# Binding the PH domain of human interactor protein for cytohesin exchange factors 1

The surface this binder covers is made mostly of two loops on the PH domain of human interactor protein for cytohesin exchange factors 1. One displays a phenylalanine and a leucine among polar residues, and the other carries a run of lysines. The binder is a helical miniprotein of 93 residues.

Target sequence: HADCQGWLYKKKEKGSFLSNKWKKFWVILKGSSLYWYSNQMAEKADGFVNLPDFTVERASECKKKHAFKISHPQIKTFYFAAENVQEMNVWLNKLGSAVI

Starting design: MSEELKEAVSLLLKVLELKARQEGMTREEILRDNLLNQWDEDLAEKKVERIDNEEDFTKLVKEVVEEEFKNFGKEVLEDIRVDYKIYEERERQ

Co-folded model of the target and the binder:
């Protein structure tokens, strides 16, 4: 049972400058873990991260609208973007609780 | 401006030229498509609409590279080098 789920853009970590860097994933927050899937029907996640000790904040460095990030100094930073401000705020609130 | 930033701008201009020629597109179309993915669509459209000449195009390329360098550093240059290797090698074949 997901605490939060929906479509988000996620920034790819590797590639070239001209490749598309933002891809849409179905993202699920369950407990303290965040999962992302190619689509809603995928059986296996493309990736996941355990959220305790991450920080969550808006990603003002991104020119993509409604961008936010989760960061851990010993793991890395993951960038996401929502379709609108309302969805971004929901994710920020839910992720903010999940990283404690 | 750092030497790496200057190199990135110069190299991206070359990559845009190569890709445009090889794919039958304009440099402006390639840059526009990239910005629509990486930036807010309204912001990207506004920036591209202001291109009237080569000086405007070069200025926008500089602006794009500067923004990315500010936030992501030397990785930006490495990403552009990946593009350059791809398109430069195709040109020689």
């Amino acid at each position: 049972h997901a605490d939060c789920q929906g479509w988000l853009y996620k920034k790819k970590e590797k590639g070239s400058f001209l490749s598309n860097k933002w891809k849409k994933f179905w993202v699920i927050l369950k407990g303290s873990s965040l999962y992302w899937y190619s689509n809603q029907m995928a059986e296996k996640a493309d990736g996941f991260v355990n959220l305790p000790d991450f920080t969550v904040e808006r990603a003002s460095e991104c020119k993509k609208k409604h961008a936010f990030k989760i960061s851990h100094p010993q793991i890395k930073t993951f960038y996401f973007a929502a379709e609108n401000v309302q969805e971004m705020n929901v994710w920020l609130n839910k992720l903010g609780s999940a990283v404690i | 401006m750092s030497e790496e930033l200057k190199e990135a701008v110069s190299l991206l201009l070359k990559v845009l030229e190569l890709k445009a020629r090889q794919e039958g597109m304009t440099r402006e179309e390639i840059l526009r498509d990239n910005l629509l993915n990486q930036w807010d669509e309204d912001l990207a459209e506004k920036k591209v609409e202001r291109i009237d000449n080569e000086e405007d195009f070069t200025k926008l390329v500089k602006e794009v590279v500067e923004e990315e360098f500010k936030n992501f550093g030397k990785e930006v240059l490495e990403d552009i080098r990946v593009d350059y290797k791809i398109y430069e090698e195709r040109e020689r074949q």

Each step makes one or more swaps in the working design, the best so far, and is compared with it. However plausible, all structures and binding effects here are computed, not measured.

## Step 1: E68I

Is E68I deleterious to binding of the target?

Prediction: Yes, strongly. The binder's Glu68, in helix 4, lies against target Phe17. Isoleucine might seem a natural partner for that ring, but the variant cannot be placed reliably on the target, so its contacts offer no explanation. Glu68 stays.

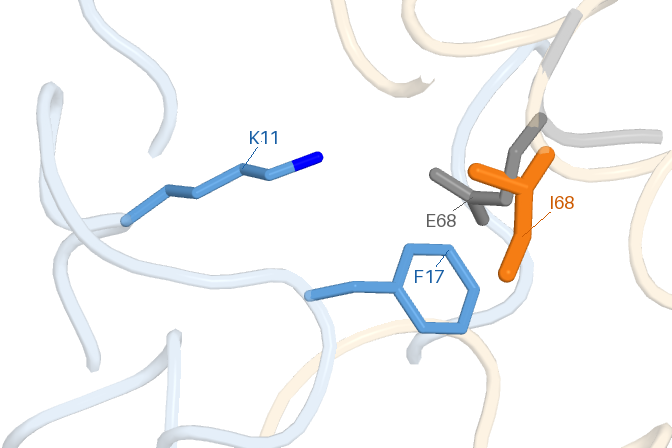
E68I laid onto the earlier pose near target Lys11 and Phe17, with the old side chain gray, the new one orange and target residues blue. These views use one predicted model apiece and draw its polar contacts as dashes; a bond that most other predictions lack is treated as absent in the text.

## Step 2: V15A+D42A

How would V15A+D42A change the interaction with the target?

Prediction: It would weaken it greatly. The binder's Val15 (helix 1) only grazes target Leu18, and its Asp42 (helix 3) only grazes target Lys65. With both cut back to alanine, no dependable complex emerges. Neither swap can be singled out, and both are dropped.

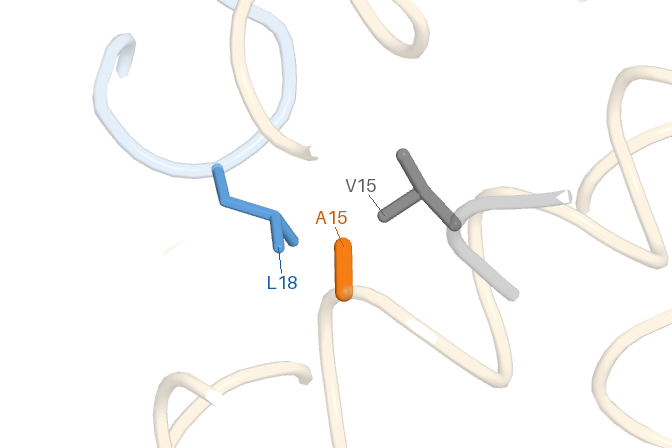
V15A beside target Leu18.

## Step 3: Q38N+V82I

Should Q38N+V82I be considered a gain-of-binding variant?

Prediction: Yes, it gains binding. In binder helix 2, Gln38 hydrogen-bonds to the target backbone at Phe17. The shorter Asn38 bonds to it at Ser19 and Lys21 instead, still resting against Lys21. In helix 5, Ile82 touches target Ser16 as valine did.

The binder's Asn34 loses its bond to the target backbone at Phe17, as does Asn37 at Lys21 and Trp22. The shorter amide may fit the loop well enough to compensate, though isoleucine could also contribute. Both swaps enter the working design.

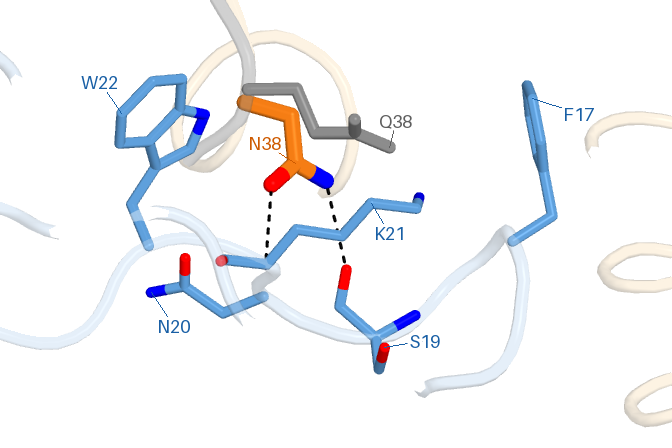
Q38N with target Phe17, Ser19, Asn20, Lys21 and Trp22.

## Step 4: F72Y+I82V

What is the call on F72Y+I82V: keep, cut, or indifferent?

Prediction: Cut; binding worsens sharply. The binder's Phe72, in helix 4, brushes target Lys11, Glu61, Cys62 and Tyr79, whereas tyrosine settles against Lys11. Binder Val82 still meets target Ser16, and binder Asn34 regains its bond to target Phe17. The added hydroxyl or the smaller valine may fit poorly, but the contacts do not explain so large a loss.

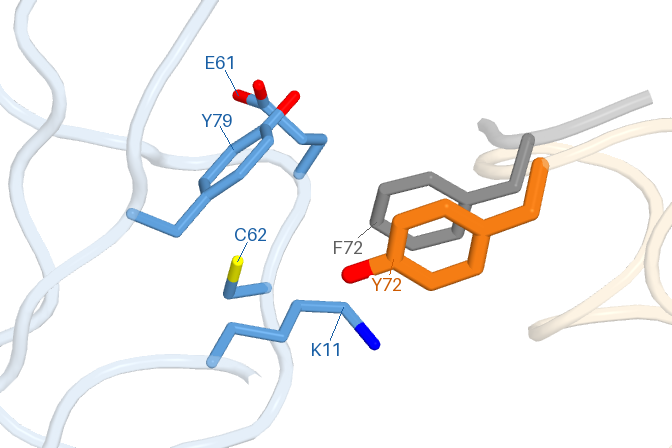
F72Y among target Lys11, Glu61, Cys62 and Tyr79.

## Step 5: N38D+W39Q

Does N38D+W39Q help or hurt?

Prediction: It hurts badly, and is discarded. The variant has no trustworthy bound arrangement, so the only clues are the old contacts. Aspartate's side chain cannot donate hydrogen bonds, as binder Asn38 may do to the target backbone at Ser19 and Lys21. In the adjoining binder loop, glutamine lacks the broad ring that Trp39 lays against target Lys63. Either loss could matter.

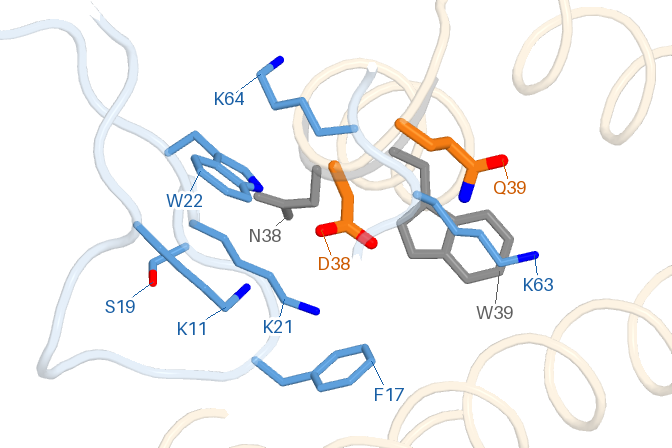
N38D+W39Q with target residues including Ser19, Lys21 and Lys63.

## Step 6: N71E+D79Y

Is N71E+D79Y deleterious to binding?

Prediction: Yes, deleterious. In binder helix 4, Asn71 touches target Glu61 and bonds to its backbone. Glu71 instead forms a salt bridge with target Lys11 and touches Cys62. Tyrosine at binder position 79, in helix 5, preserves aspartate's contacts with target Ser16 and Phe17, while binder Phe72 gains contact with target Lys11 and Lys21. The new contacts may not repay the lost backbone bond or the added bulk. Neither swap is kept.

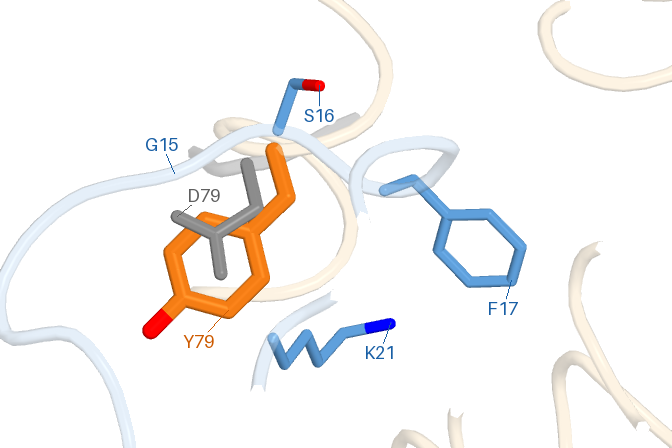
D79Y near target Gly15, Ser16, Phe17 and Lys21.

## Step 7: F72D+I82H

How would F72D+I82H change the interaction?

Prediction: It would weaken it severely. Binder Asp72 gives up the ring's light contacts, and His82 only skims target Ser16. In binder helix 5, Asp79 loses its backbone bond to target Phe17, and Asp83 no longer leans on target Leu18. A negative charge near target Glu61 may be unwelcome, or histidine may unseat helix 5. The working design stands.

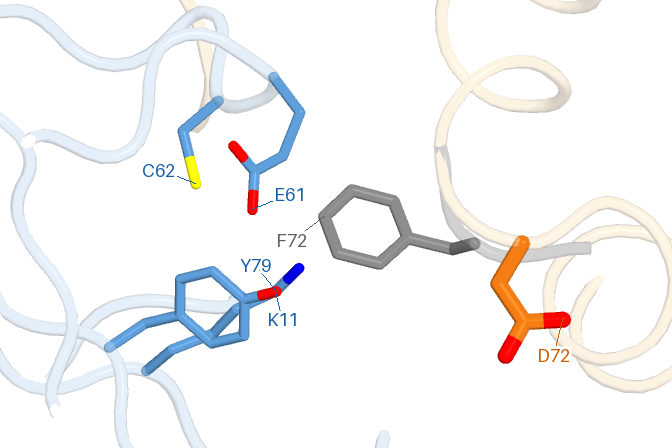
F72D with target Lys11, Glu61, Cys62 and Tyr79.

## Step 8: K14E

Does K14E count as a gain-of-binding variant?

Prediction: No, binding is about neutral. Neither lysine nor glutamate at binder position 14, in helix 1, makes lasting contact with the target, which probably explains why reversing the charge matters little. Lysine stays.

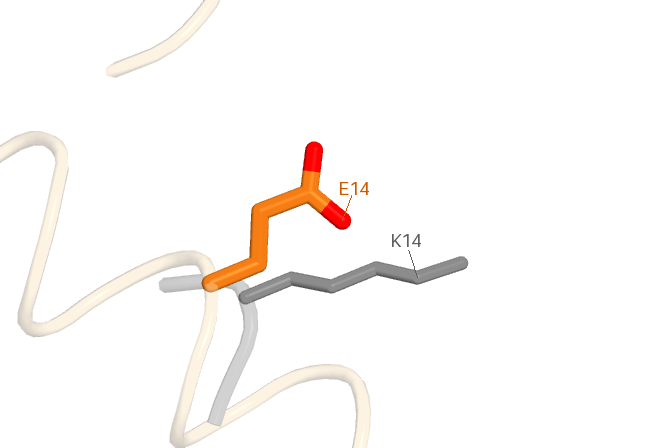
K14E, with no target residue close enough to draw.

## Step 9: E67D+D79G

Keep, cut, or indifferent: what is the call on E67D+D79G?

Prediction: Keep; binding improves. In binder helix 4, Asp67 retains the salt bridge to target Lys63 without glutamate's packing. Binder Gly79 sheds the packing against target Ser16 and Phe17 but holds the backbone-to-backbone bond with Phe17, which needs no side chain.

Elsewhere, binder Asn34 gains bonds to the target backbone at Phe17 and Leu18, and binder Leu43 meets target Lys63. The binder's Asn37 and Asp40 lose, respectively, a hydrogen bond to target Lys64 and a salt bridge to target Lys65. Smaller side chains may let the loops settle better, though neither swap is tested alone. Both are carried forward.

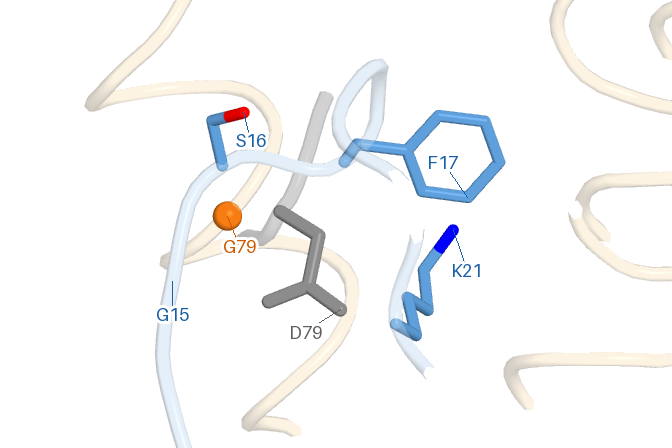
D79G beside target Gly15, Ser16, Phe17 and Lys21.

## Step 10: F69M

Does F69M help or hurt?

Prediction: It helps. Binder position 69, in helix 4, has no sustained target contact before or after, but nearby Phe72 now rests against target Glu61 and Cys62. Flexible methionine may act indirectly, adjusting how the helix sits. Met69 joins the working design.

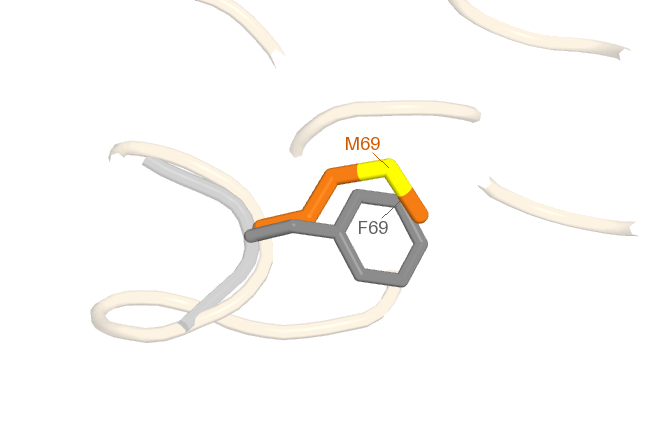
F69M, with no target residue within drawing range.

## Step 11: E29D+N34F

Is E29D+N34F deleterious to binding of the target?

Prediction: Yes, markedly. Both swaps lie in binder helix 2, where position 29 stays clear of the target. Phe34 lies against target Phe17 and Leu18, but its ring cannot make asparagine's bonds to their backbone, a plausible cost. Binder Phe72 also leaves target Glu61. Despite new polar links from binder Asp40 and Asn71 to target Lys65 and Glu61, the pair is dropped.

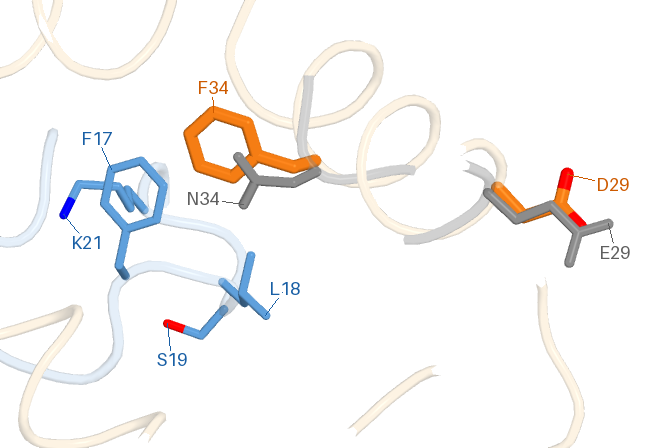
E29D+N34F with target Phe17, Leu18, Ser19 and Lys21.

## Step 12: L36V+D52E

How would L36V+D52E change the interaction with the target?

Prediction: It would weaken it. Neither binder position 36 (helix 2) nor 52 (a loop) engages the target, and binder Asn37 even recovers its bond to target Lys64. The contacts leave the loss unexplained, though valine's lower preference for helices might play a part. Neither swap is adopted.

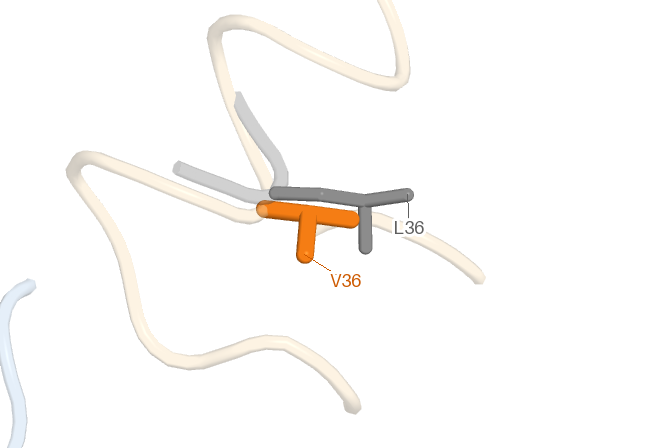
L36V, with no target residue near enough to show.

## Step 13: N34F

Should N34F alone be considered a gain-of-binding variant?

Prediction: No, it loses a great deal of binding. Binder Phe34 again touches target Phe17 and Leu18 without bonding to their backbone. The binder also loses the contacts of Ile30 with target Leu18, Asn38 with target Ser19, and Phe72 with target Glu61. This swap suffices for the damage, probably through lost bonds and a bulky ring disturbing its neighbors. Asn34 stays.

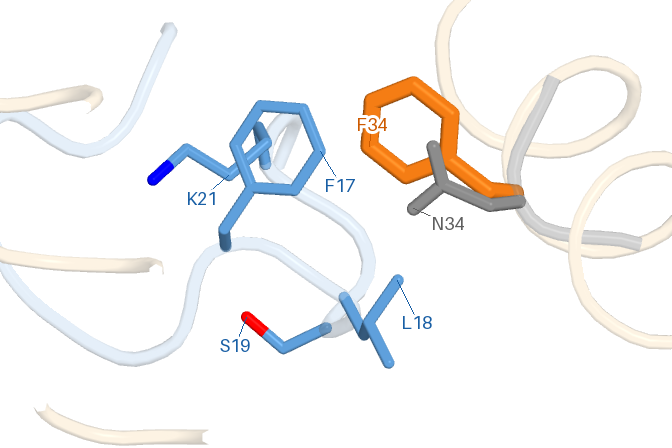
N34F beside target Phe17, Leu18, Ser19 and Lys21.

## Step 14: L12I+D40Q

What is the call on L12I+D40Q: keep, cut, or indifferent?

Prediction: Cut; binding worsens. In binder helix 1, Ile12 adds target Leu18 to leucine's contact with Phe17. In a binder loop, Gln40 preserves the backbone bond to target Lys63 and the contact with Lys65. However, binder Ile30 parts from target Leu18, and binder Asn34 loses its bonds to that loop. Isoleucine may nudge the loop out of place, but its role is not isolated.

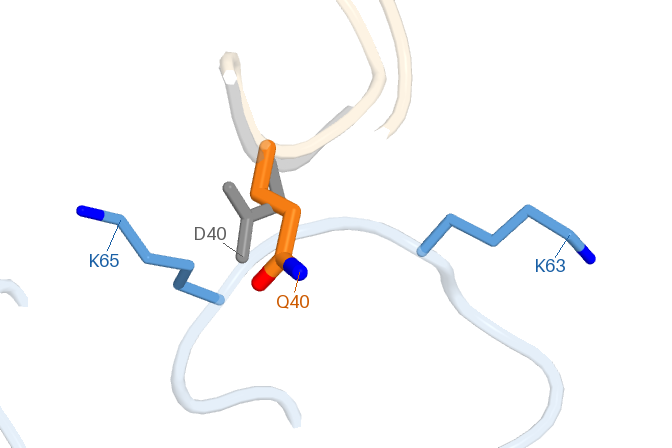
D40Q with target Lys63 and Lys65.

## Step 15: V15A+N34F

Does V15A+N34F help or hurt?

Prediction: Neither; binding is about level. Binder Ala15 loses valine's faint touch on target Leu18, and Phe34 still lacks asparagine's hydrogen bonds. Target Leu18 exchanges binder Ile30 for Leu12, and binder Asp83 gains packing against target Phe17.

Since N34F alone fares far worse, V15A compensates here, perhaps by making room for repacking. The Asn34 bonds thus appear replaceable in the right surroundings. With no net gain, the working design is unchanged.

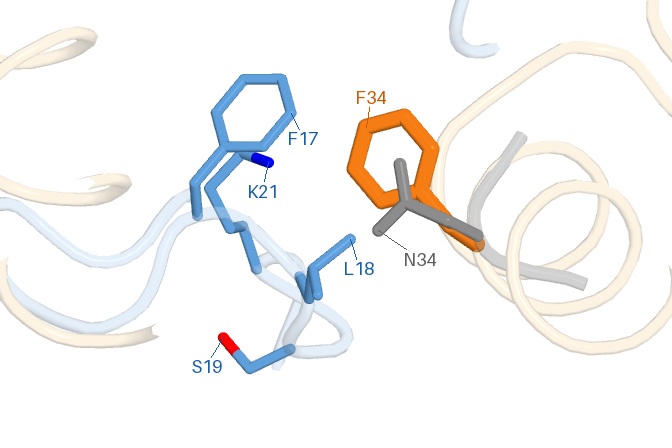
The N34F swap of V15A+N34F, with target Phe17, Leu18, Ser19 and Lys21.

## Step 16: E17K+N34F

Is E17K+N34F deleterious to binding?

Prediction: Yes, highly. Binder position 17, in helix 1, stays off the target with either charge. Phe34 trades asparagine's bonds for contact with target Phe17, Leu18 and Lys21, and the same neighboring contacts vanish as in step 13. New links from binder Asp40 and Asn71 to target Lys65 and Glu61 apparently cannot compensate. Both swaps are set aside.

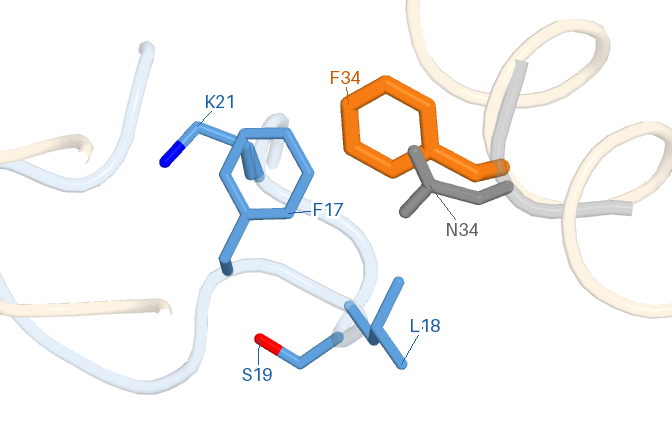
The N34F swap of E17K+N34F, near target Phe17, Leu18, Ser19 and Lys21.

## Step 17: N34F+V76T

How would N34F+V76T change the interaction?

Prediction: It would weaken it greatly. In binder helix 5, Thr76 touches target Phe17 as valine did, but brings a hydroxyl to a nonpolar contact. Binder Phe34 again forfeits the backbone bonds, and Phe72 leaves target Glu61, although contacts with target Lys63, Lys64 and Lys65 are gained. N34F alone could account for the loss, so threonine's effect is unclear. Neither is kept.

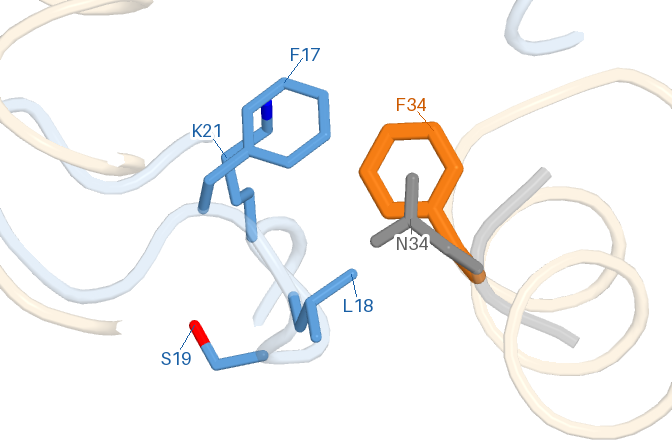
The N34F swap of N34F+V76T, beside target Phe17, Leu18, Ser19 and Lys21.

## Which design comes out best?

The best carries Q38N+E67D+F69M+D79G+V82I. It is predicted to bind far better than the start, with a confidently modelled interface.

Final design: MSEELKEAVSLLLKVLELKARQEGMTREEILRDNLLNNWDEDLAEKKVERIDNEEDFTKLVKEVVEDEMKNFGKEVLEGIRIDYKIYEERERQ

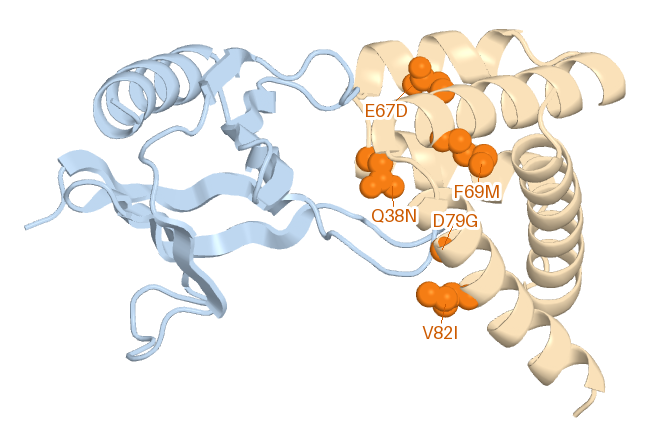
The whole final complex, with the target pale blue, the binder pale orange and side chains that differ from the start as orange spheres.

## What does this target want from a binder?

The predictions favor nonpolar side chains around target Phe17 and Leu18, supplied by binder Leu12, Ile30, Val76 and Ile80, with Ile82 against target Gly15 and Ser16. They also favor short polar side chains that bond to this loop's backbone: binder Asn34, Asn38 and Asp83. Binder position 79 bonds through its own backbone, so glycine suffices.

At the other loop, the favored design surrounds target Lys63 with the ring of Trp39, the backbone of Asp40, nonpolar Leu43 and acidic Asp67. Binder Phe72 covers target Lys11, Glu61, Cys62 and Tyr79, apparently helped by Met69 from outside the interface.

The predictions argue against isoleucine at binder position 68, and against phenylalanine at 34 unless alanine accompanies it at 15, which only breaks even. Aspartate at 38 and more polar replacements for Trp39 or Phe72 also look risky, though that evidence comes only from paired swaps.